Client: My target is a bacterial HTH crp-type domain-containing protein, with this sequence: MIQLIEQVTFQKLDQRLAAILLRRGPALHTTHQQLADELGSVREVISRLLNDFKEQGAVAVERGKIFVLKETILQQIAQTEGDFSH

The starting design is an 86-residue minibinder: PAEEEIELIIKLLEMEDDDALDEAFRLIVELLKKEGLSDDNPIYEKLTKRFIKFIDLFDKKDPKYKIYRKELIKALREFKKKIKNQ

Predicted starting complex, target first:
């Protein structure tokens, strides 16, 4: 069990969304529904997460477009899953 | 070379095509990173914020988009001069 913990993602949805934006950015043509489908979520949740990233200055969200403005903010979000230090 | 990349970015900004504008943003971010500028650098912030303002106005069909595009192009040419002088 413990040896599998790093192979099994414990990432929250916001962490996984940040990782997708970092991988596919810095300019994405996608809808909130398409992101929700990819992440196993619903559009309304993805829209809230993207607005939170926008308020932090990490992204700009336009109709059918997402621009990554600050990768460092998204990197912090994607990495916050893992304060498993003992 | 950086000079040719900046002129390509400018041509893409003038095409008024969503795919071209996305590519322009990708090339701007790539250029800034290649020149060692972090996303908290004033030049990085200036160029990305001007791009986002231009896109917002362009998508809304607000004729002010032409002013913001012109200011972005001016900033890119000023950056080109800085790179050349290094």
């Amino acid at each position: 069990m413990i040896q599998l913990i790093e192979q099994v993602t414990f990432q929250k949805l916001d962490q996984r969304l940040a990782a997708i934006l970092l991988r596919r950015g810095p300019a994405l043509h996608t809808t909130h529904q398409q992101l929700a489908d990819e992440l196993g979520s619903v559009r309304e949740v993805i829209s809230r997460l993207l607005n939170d990233f926008k308020e932090q200055g990490a992204v700009a969200v336009e109709r059918g477009k997402i621009f990554v403005l600050k990768e460092t903010i998204l990197q912090q979000i994607a990495q916050t899953e893992g304060d498993f230090s003992h | 070379p950086a000079e040719e990349e900046i002129e390509l970015i400018i041509k893409l900004l003038e095409m008024e095509d969503d795919d071209a504008l996305d590519e322009a943003f990708r090339l701007i971010v790539e250029l800034l990173k290649k020149e060692g500028l972090s996303d908290d650098n004033p030049i990085y912030e200036k160029l990305t914020k001007r791009f986002i303002k231009f896109i917002d106005l362009f998508d809304k069909k607000d004729p002010k988009y032409k002013i913001y595009r012109k200011e972005l192009i001016k900033a890119l040419r000023e950056f080109k001069k800085k790179i050349k002088n290094q």

How does it sit on the target?

Consultant: All the structures and binding effects here are computed estimates, untested by experiment. The binder lays helices 2 and 3 against the target's strands and loops. Its F25, F51, I52 and I55 gather around target F67, while its D22 and R26 rest against target A27. Binder D39, in a loop, meets the start of a target helix at E71 and T72. Salt bridges join binder D18 and D59 to target K65, binder K33 to target E71, and binder E45 to target K70.

Client: What happens with D to Q at position 39, F to V at 51 and D to L at 56? D39 hydrogen-bonds to target E71 and T72, F51 touches target F67, and D56 lies near target E62.

Consultant: Predicted affinity is far lower than at the start, and no reliable bound arrangement emerges. Lost hydrogen bonds or thinner packing could be responsible, but the changes cannot be separated.

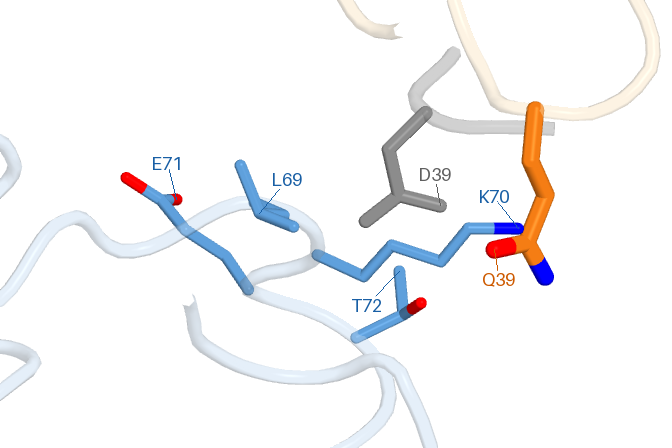
D to Q at position 39, overlaid on the earlier pose, with the old side chain gray, the new one orange and target L69 to T72 blue. These views use one predicted model apiece and draw its polar contacts as dashes; the text goes by what most predictions agree on, which may be fewer bonds.

Client: And D to M at position 39, E to R at 45 and D to N at 59? Besides D39's hydrogen bonds, that involves the salt bridges to target K70 and K65.

Consultant: This variant is predicted to bind far worse, and its placement is uncertain. Methionine cannot reproduce aspartate's hydrogen bonds, and arginine may repel target K70.

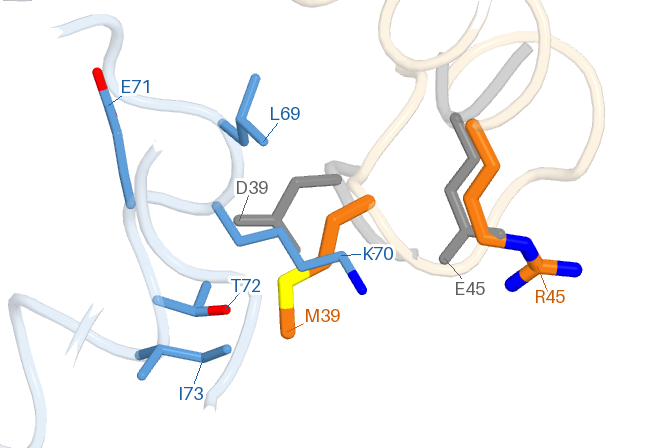
D to M at position 39 and E to R at 45, with target L69 to I73.

Client: Take R to N at position 26, E to A at 45 and D to N at 56. R26 touches target P26 and bonds to the backbone of target A27, E45 pairs with target K70, and D56 faces the like charge of target E62.

Consultant: Predicted affinity is about the same, so the starting design stays. N26 keeps the backbone bond and N56 gains a hydrogen bond to target E62. The K70 salt bridge goes, as do the contacts of binder F25 and Y44 with target L69. Gains and losses may cancel.

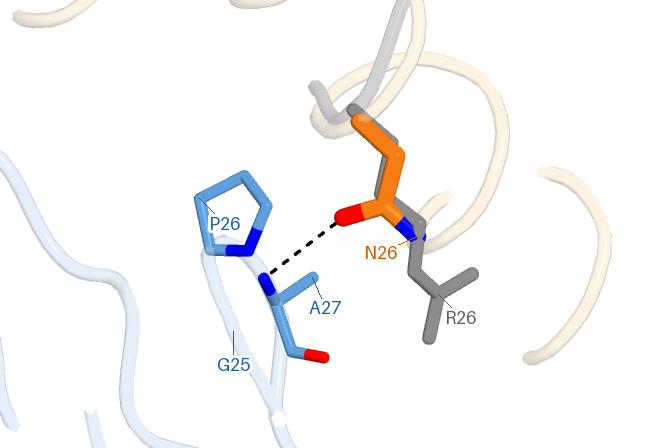
R to N at position 26, with target G25, P26 and A27.

Client: What about D to E at position 18, D to P at 39 and Y to H at 44? On the target, D18 pairs with K65, D39 holds E71 and T72, and Y44 bonds to the L69 backbone.

Consultant: It is predicted to bind far worse. There is no dependable structure to inspect; proline's lack of hydrogen-bonding groups is one possible cause among several.

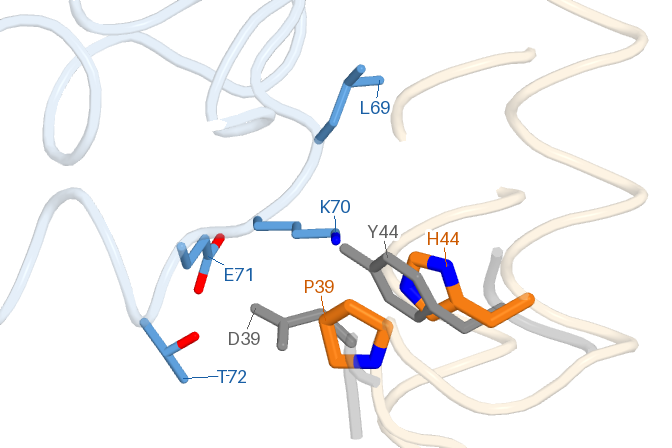
D to P at position 39 and Y to H at 44, with target L69 to T72.

Client: And D to N at position 40, a loop residue with no lasting target contact?

Consultant: Predicted affinity is essentially unchanged, and the change is not kept. N40 only grazes target K70, so this charge seems to matter little.

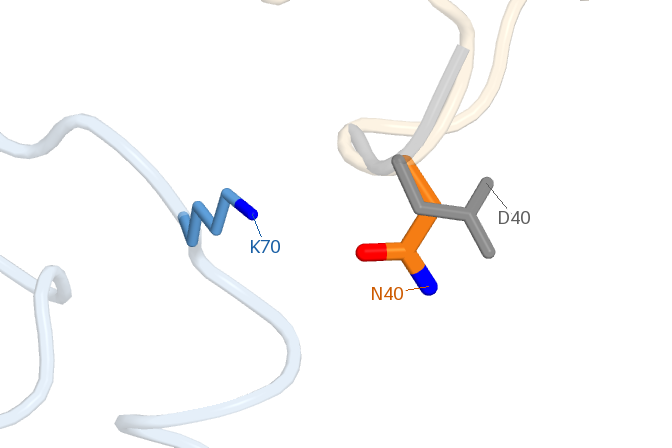
D to N at position 40, with target K70.

Client: What does R to F at position 26 do, given the arginine's contacts with target P26 and A27?

Consultant: Predicted affinity is lower. Phenylalanine still rests on target P26 but loses A27, including the backbone hydrogen bond. Asparagine keeps that bond in the earlier, neutral variant, which suggests a hydrogen-bond donor matters more here than positive charge.

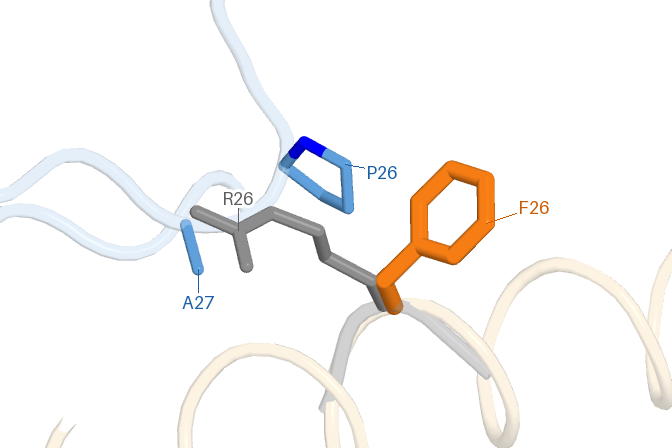
R to F at position 26, with target P26 and A27.

Client: Suppose R to F at position 26 comes with Y to E at 44 and D to N at 56. The old residues lie by target A27, L69 and E62, respectively.

Consultant: That is predicted to bind far worse, with no trustworthy placement. The drop exceeds that for F26 alone, and N56 appears in a neutral variant, so suspicion falls on replacing the ring at 44 with a charge, though that change is not isolated.

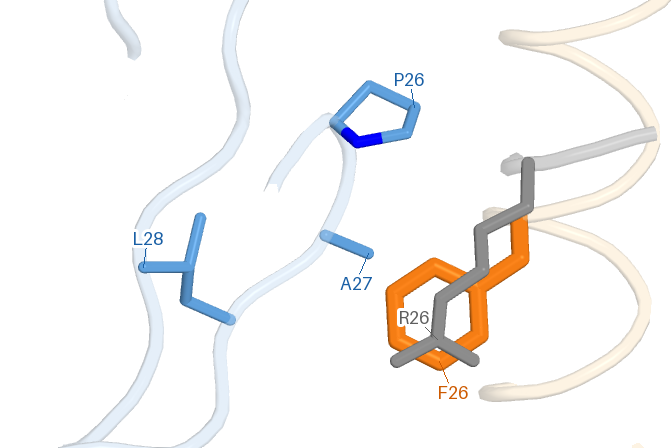
R to F at position 26, overlaid on the earlier pose, with target P26, A27 and L28.

Client: How about I to P at position 52? The isoleucine nestles against target A60, F67 and L69.

Consultant: Predicted affinity is far lower, and the binder finds no clear seat. Proline probably both disrupts helix 3, since it lacks a backbone NH, and removes central hydrophobic packing.

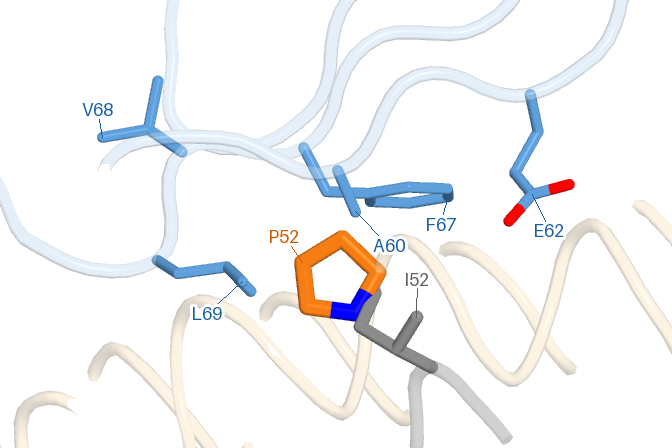
I to P at position 52, overlaid on the earlier pose, with target A60, F67 and L69.

Client: And D to H at position 39 alone? The aspartate touches target K70 and bonds to the backbones of target E71 and T72 and to the T72 side chain.

Consultant: This is predicted to bind far worse. Histidine still touches that stretch and bonds to the E71 backbone, but the T72 bonds vanish, and binder E45 stops packing against target K70. A small carboxylate suits the exposed NH groups at the start of a helix, and losing it could help explain every result at position 39.

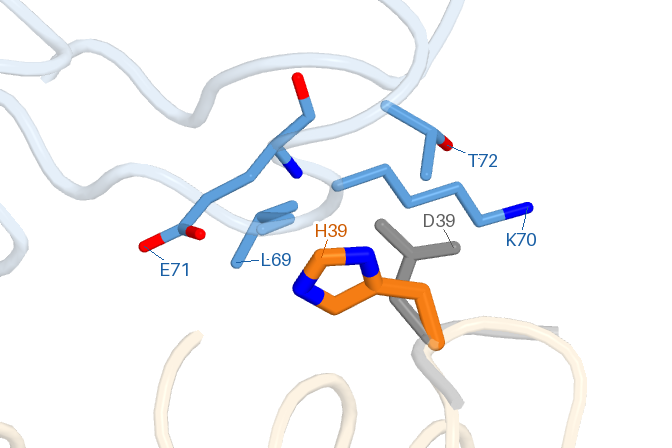
D to H at position 39, with target L69 to T72.

Client: What of R to E at position 26, D to I at 39 and E to D at 45? Their target partners include A27, T72 and K70, respectively.

Consultant: Predicted affinity is far lower, so the starting design remains the best design so far. The new contacts are uncertain, but isoleucine cannot cap a helix and glutamate cannot donate arginine's hydrogen bond, and either might contribute.

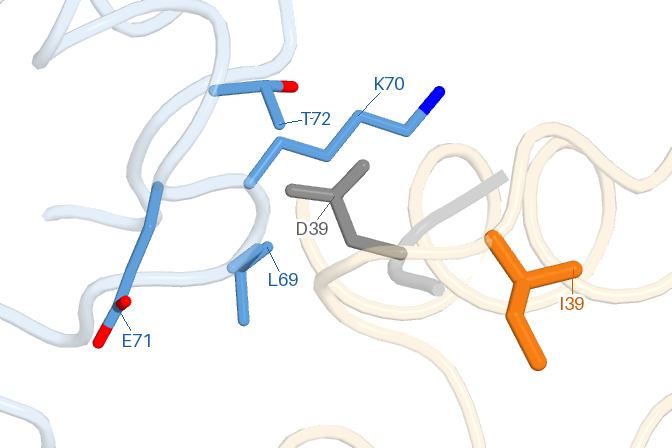
D to I at position 39, with target L69 to T72.

Client: And L to V at position 31? It sits in helix 2, with no lasting target contact.

Consultant: The variant is predicted to bind better and becomes the best design so far. V31 makes no consistent target contact either, so the contacts do not explain the gain.

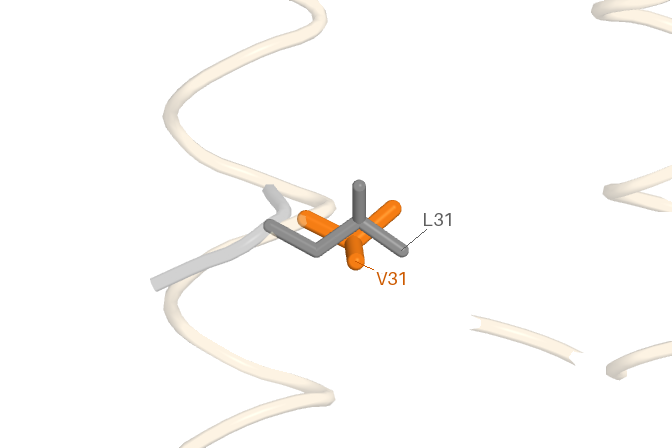
L to V at position 31, with no target residue close enough to draw.

Client: On that design, consider E to I at position 5, F to Y at 25 and Y to W at 44. E5, in helix 1, has no regular target partner; F25 touches target P26, F67, V68 and L69; Y44 bonds to the target's L69 backbone.

Consultant: Predicted affinity is higher, and all three changes carry forward. Y25 gives up L69 but keeps the other packing and adds a hydrogen bond to the target's V68 backbone. W44 preserves the L69 bond, and I5 stays off the interface. Tyrosine's hydroxyl plausibly anchors a ring that already fits, but no single change can take the credit.

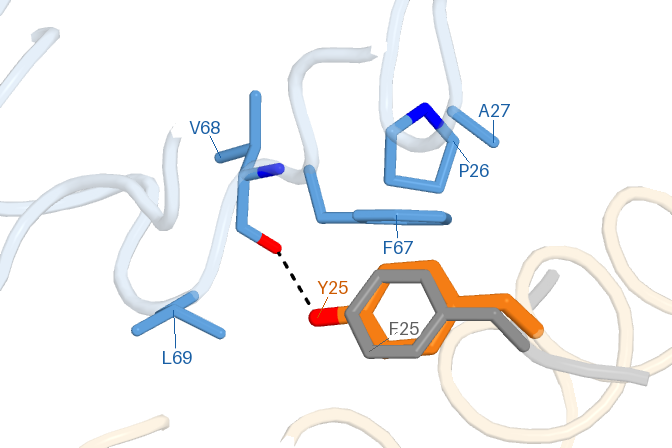
F to Y at position 25, with target P26, A27, F67, V68 and L69.

Client: What about D to S at position 56, where the aspartate lies near the similarly negative target E62?

Consultant: It is predicted to bind about as well, so D56 stays. Serine scarcely reaches target E62, and any repulsion it relieves appears minor.

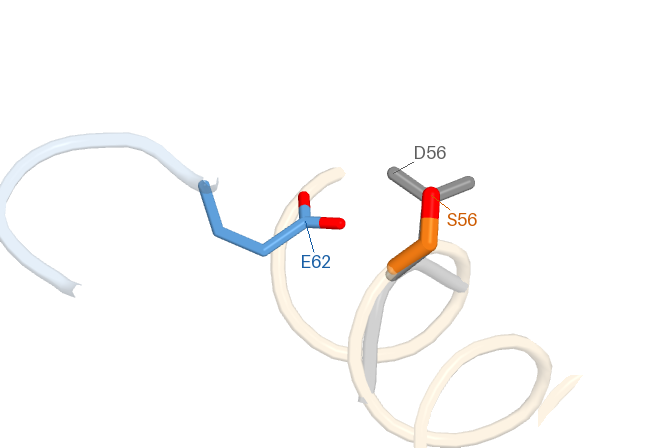
D to S at position 56, with target E62.

Client: And D to L at position 59? This helix 3 aspartate forms a salt bridge with target K65.

Consultant: Predicted affinity is higher, making this the best design so far. Leucine lies against target E62 and K65, probably using the nonpolar stems of those charged side chains. Binder D22 leaves target H29 and pairs with K65, while binder D56 now packs against target E62. The likely benefit is added packing while the lysine's charge stays satisfied.

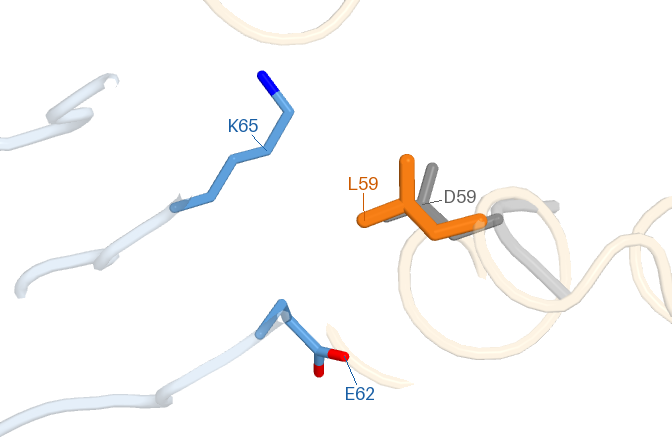
D to L at position 59, with target E62 and K65.

Client: With D56 now pressed against target E62, how does D to S at position 56 fare?

Consultant: Predicted affinity stays about level, and the change is not adopted. Serine only brushes target E62, so lost packing may offset reduced repulsion, or both may be small.

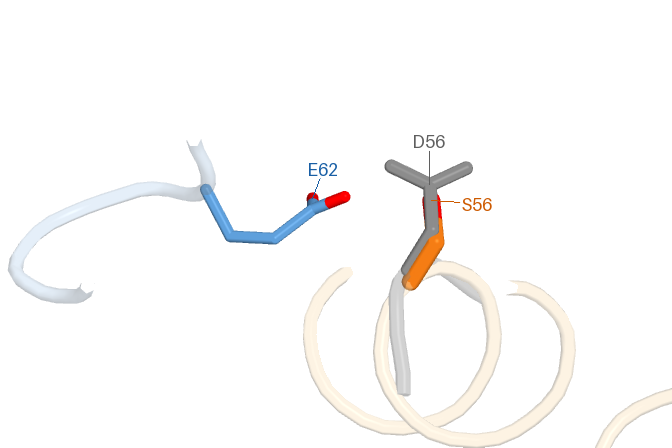
D to S at position 56, beside target E62.

Client: And K to G at position 61, a loop residue without a regular target partner?

Consultant: Predicted binding is much the same, and K61 is retained. Glycine does not engage the target either, which fits a position outside the interface.

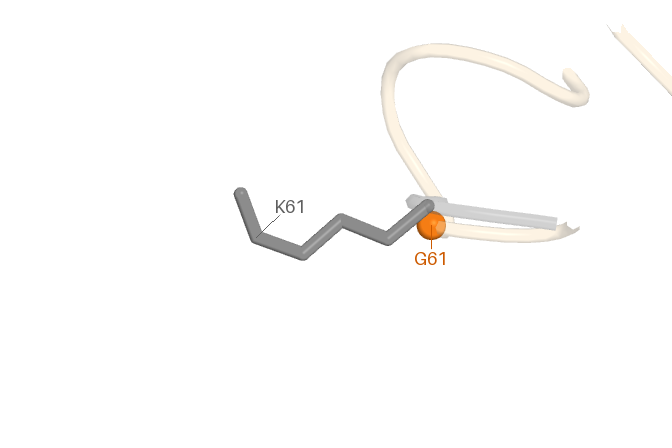
K to G at position 61, with no target residue near enough to show.

Client: What about N to D at position 41? That loop residue has no consistent target contact.

Consultant: It is predicted to bind about equally well, so N41 stays. The aspartate finds no lasting target partner, presumably leaving its charge little to act on.

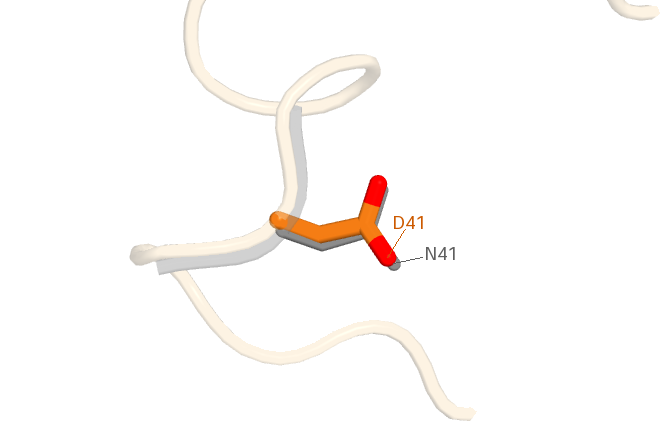
N to D at position 41, with no target residue within drawing range.

Client: Which design is best overall?

Consultant: The one carrying E to I at position 5, F to Y at 25, L to V at 31, Y to W at 44 and D to L at 59. It is predicted to bind far better than the start, and its interface is modeled with confidence. Its sequence is: PAEEIIELIIKLLEMEDDDALDEAYRLIVEVLKKEGLSDDNPIWEKLTKRFIKFIDLFLKKDPKYKIYRKELIKALREFKKKIKNQ

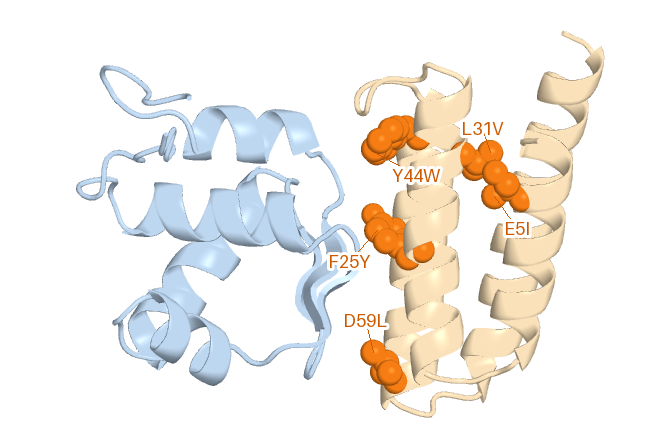
The whole final complex, with the target pale blue, the binder pale orange and the side chains that differ from the start as orange spheres.

Client: So what does this target want from a binder?

Consultant: The predictions favor a hydrophobic cluster around target F67, supplied by binder Y25, F51, I52 and I55, surrounded by hydrogen bonds to the target's backbone. The clearest requirement is aspartate at binder position 39, facing target E71 and T72. The others are a donor such as arginine at 26 for target A27, an aromatic donor at 44 for target L69, and possibly tyrosine's hydroxyl at 25 for target V68.

At the rim, they favor leucine at 59 against target E62 and K65, with binder D18 and D22 balancing that lysine. Binder K33 and E45 keep their salt bridges, though their individual worth is unknown. Valine at 31 is favored for unclear reasons, and positions 40, 41, 56 and 61 tolerate the single changes tried. The predictions argue against replacing D39, putting proline in the helix at 52, removing the donor at 26 and, less certainly, giving up the large ring at 44.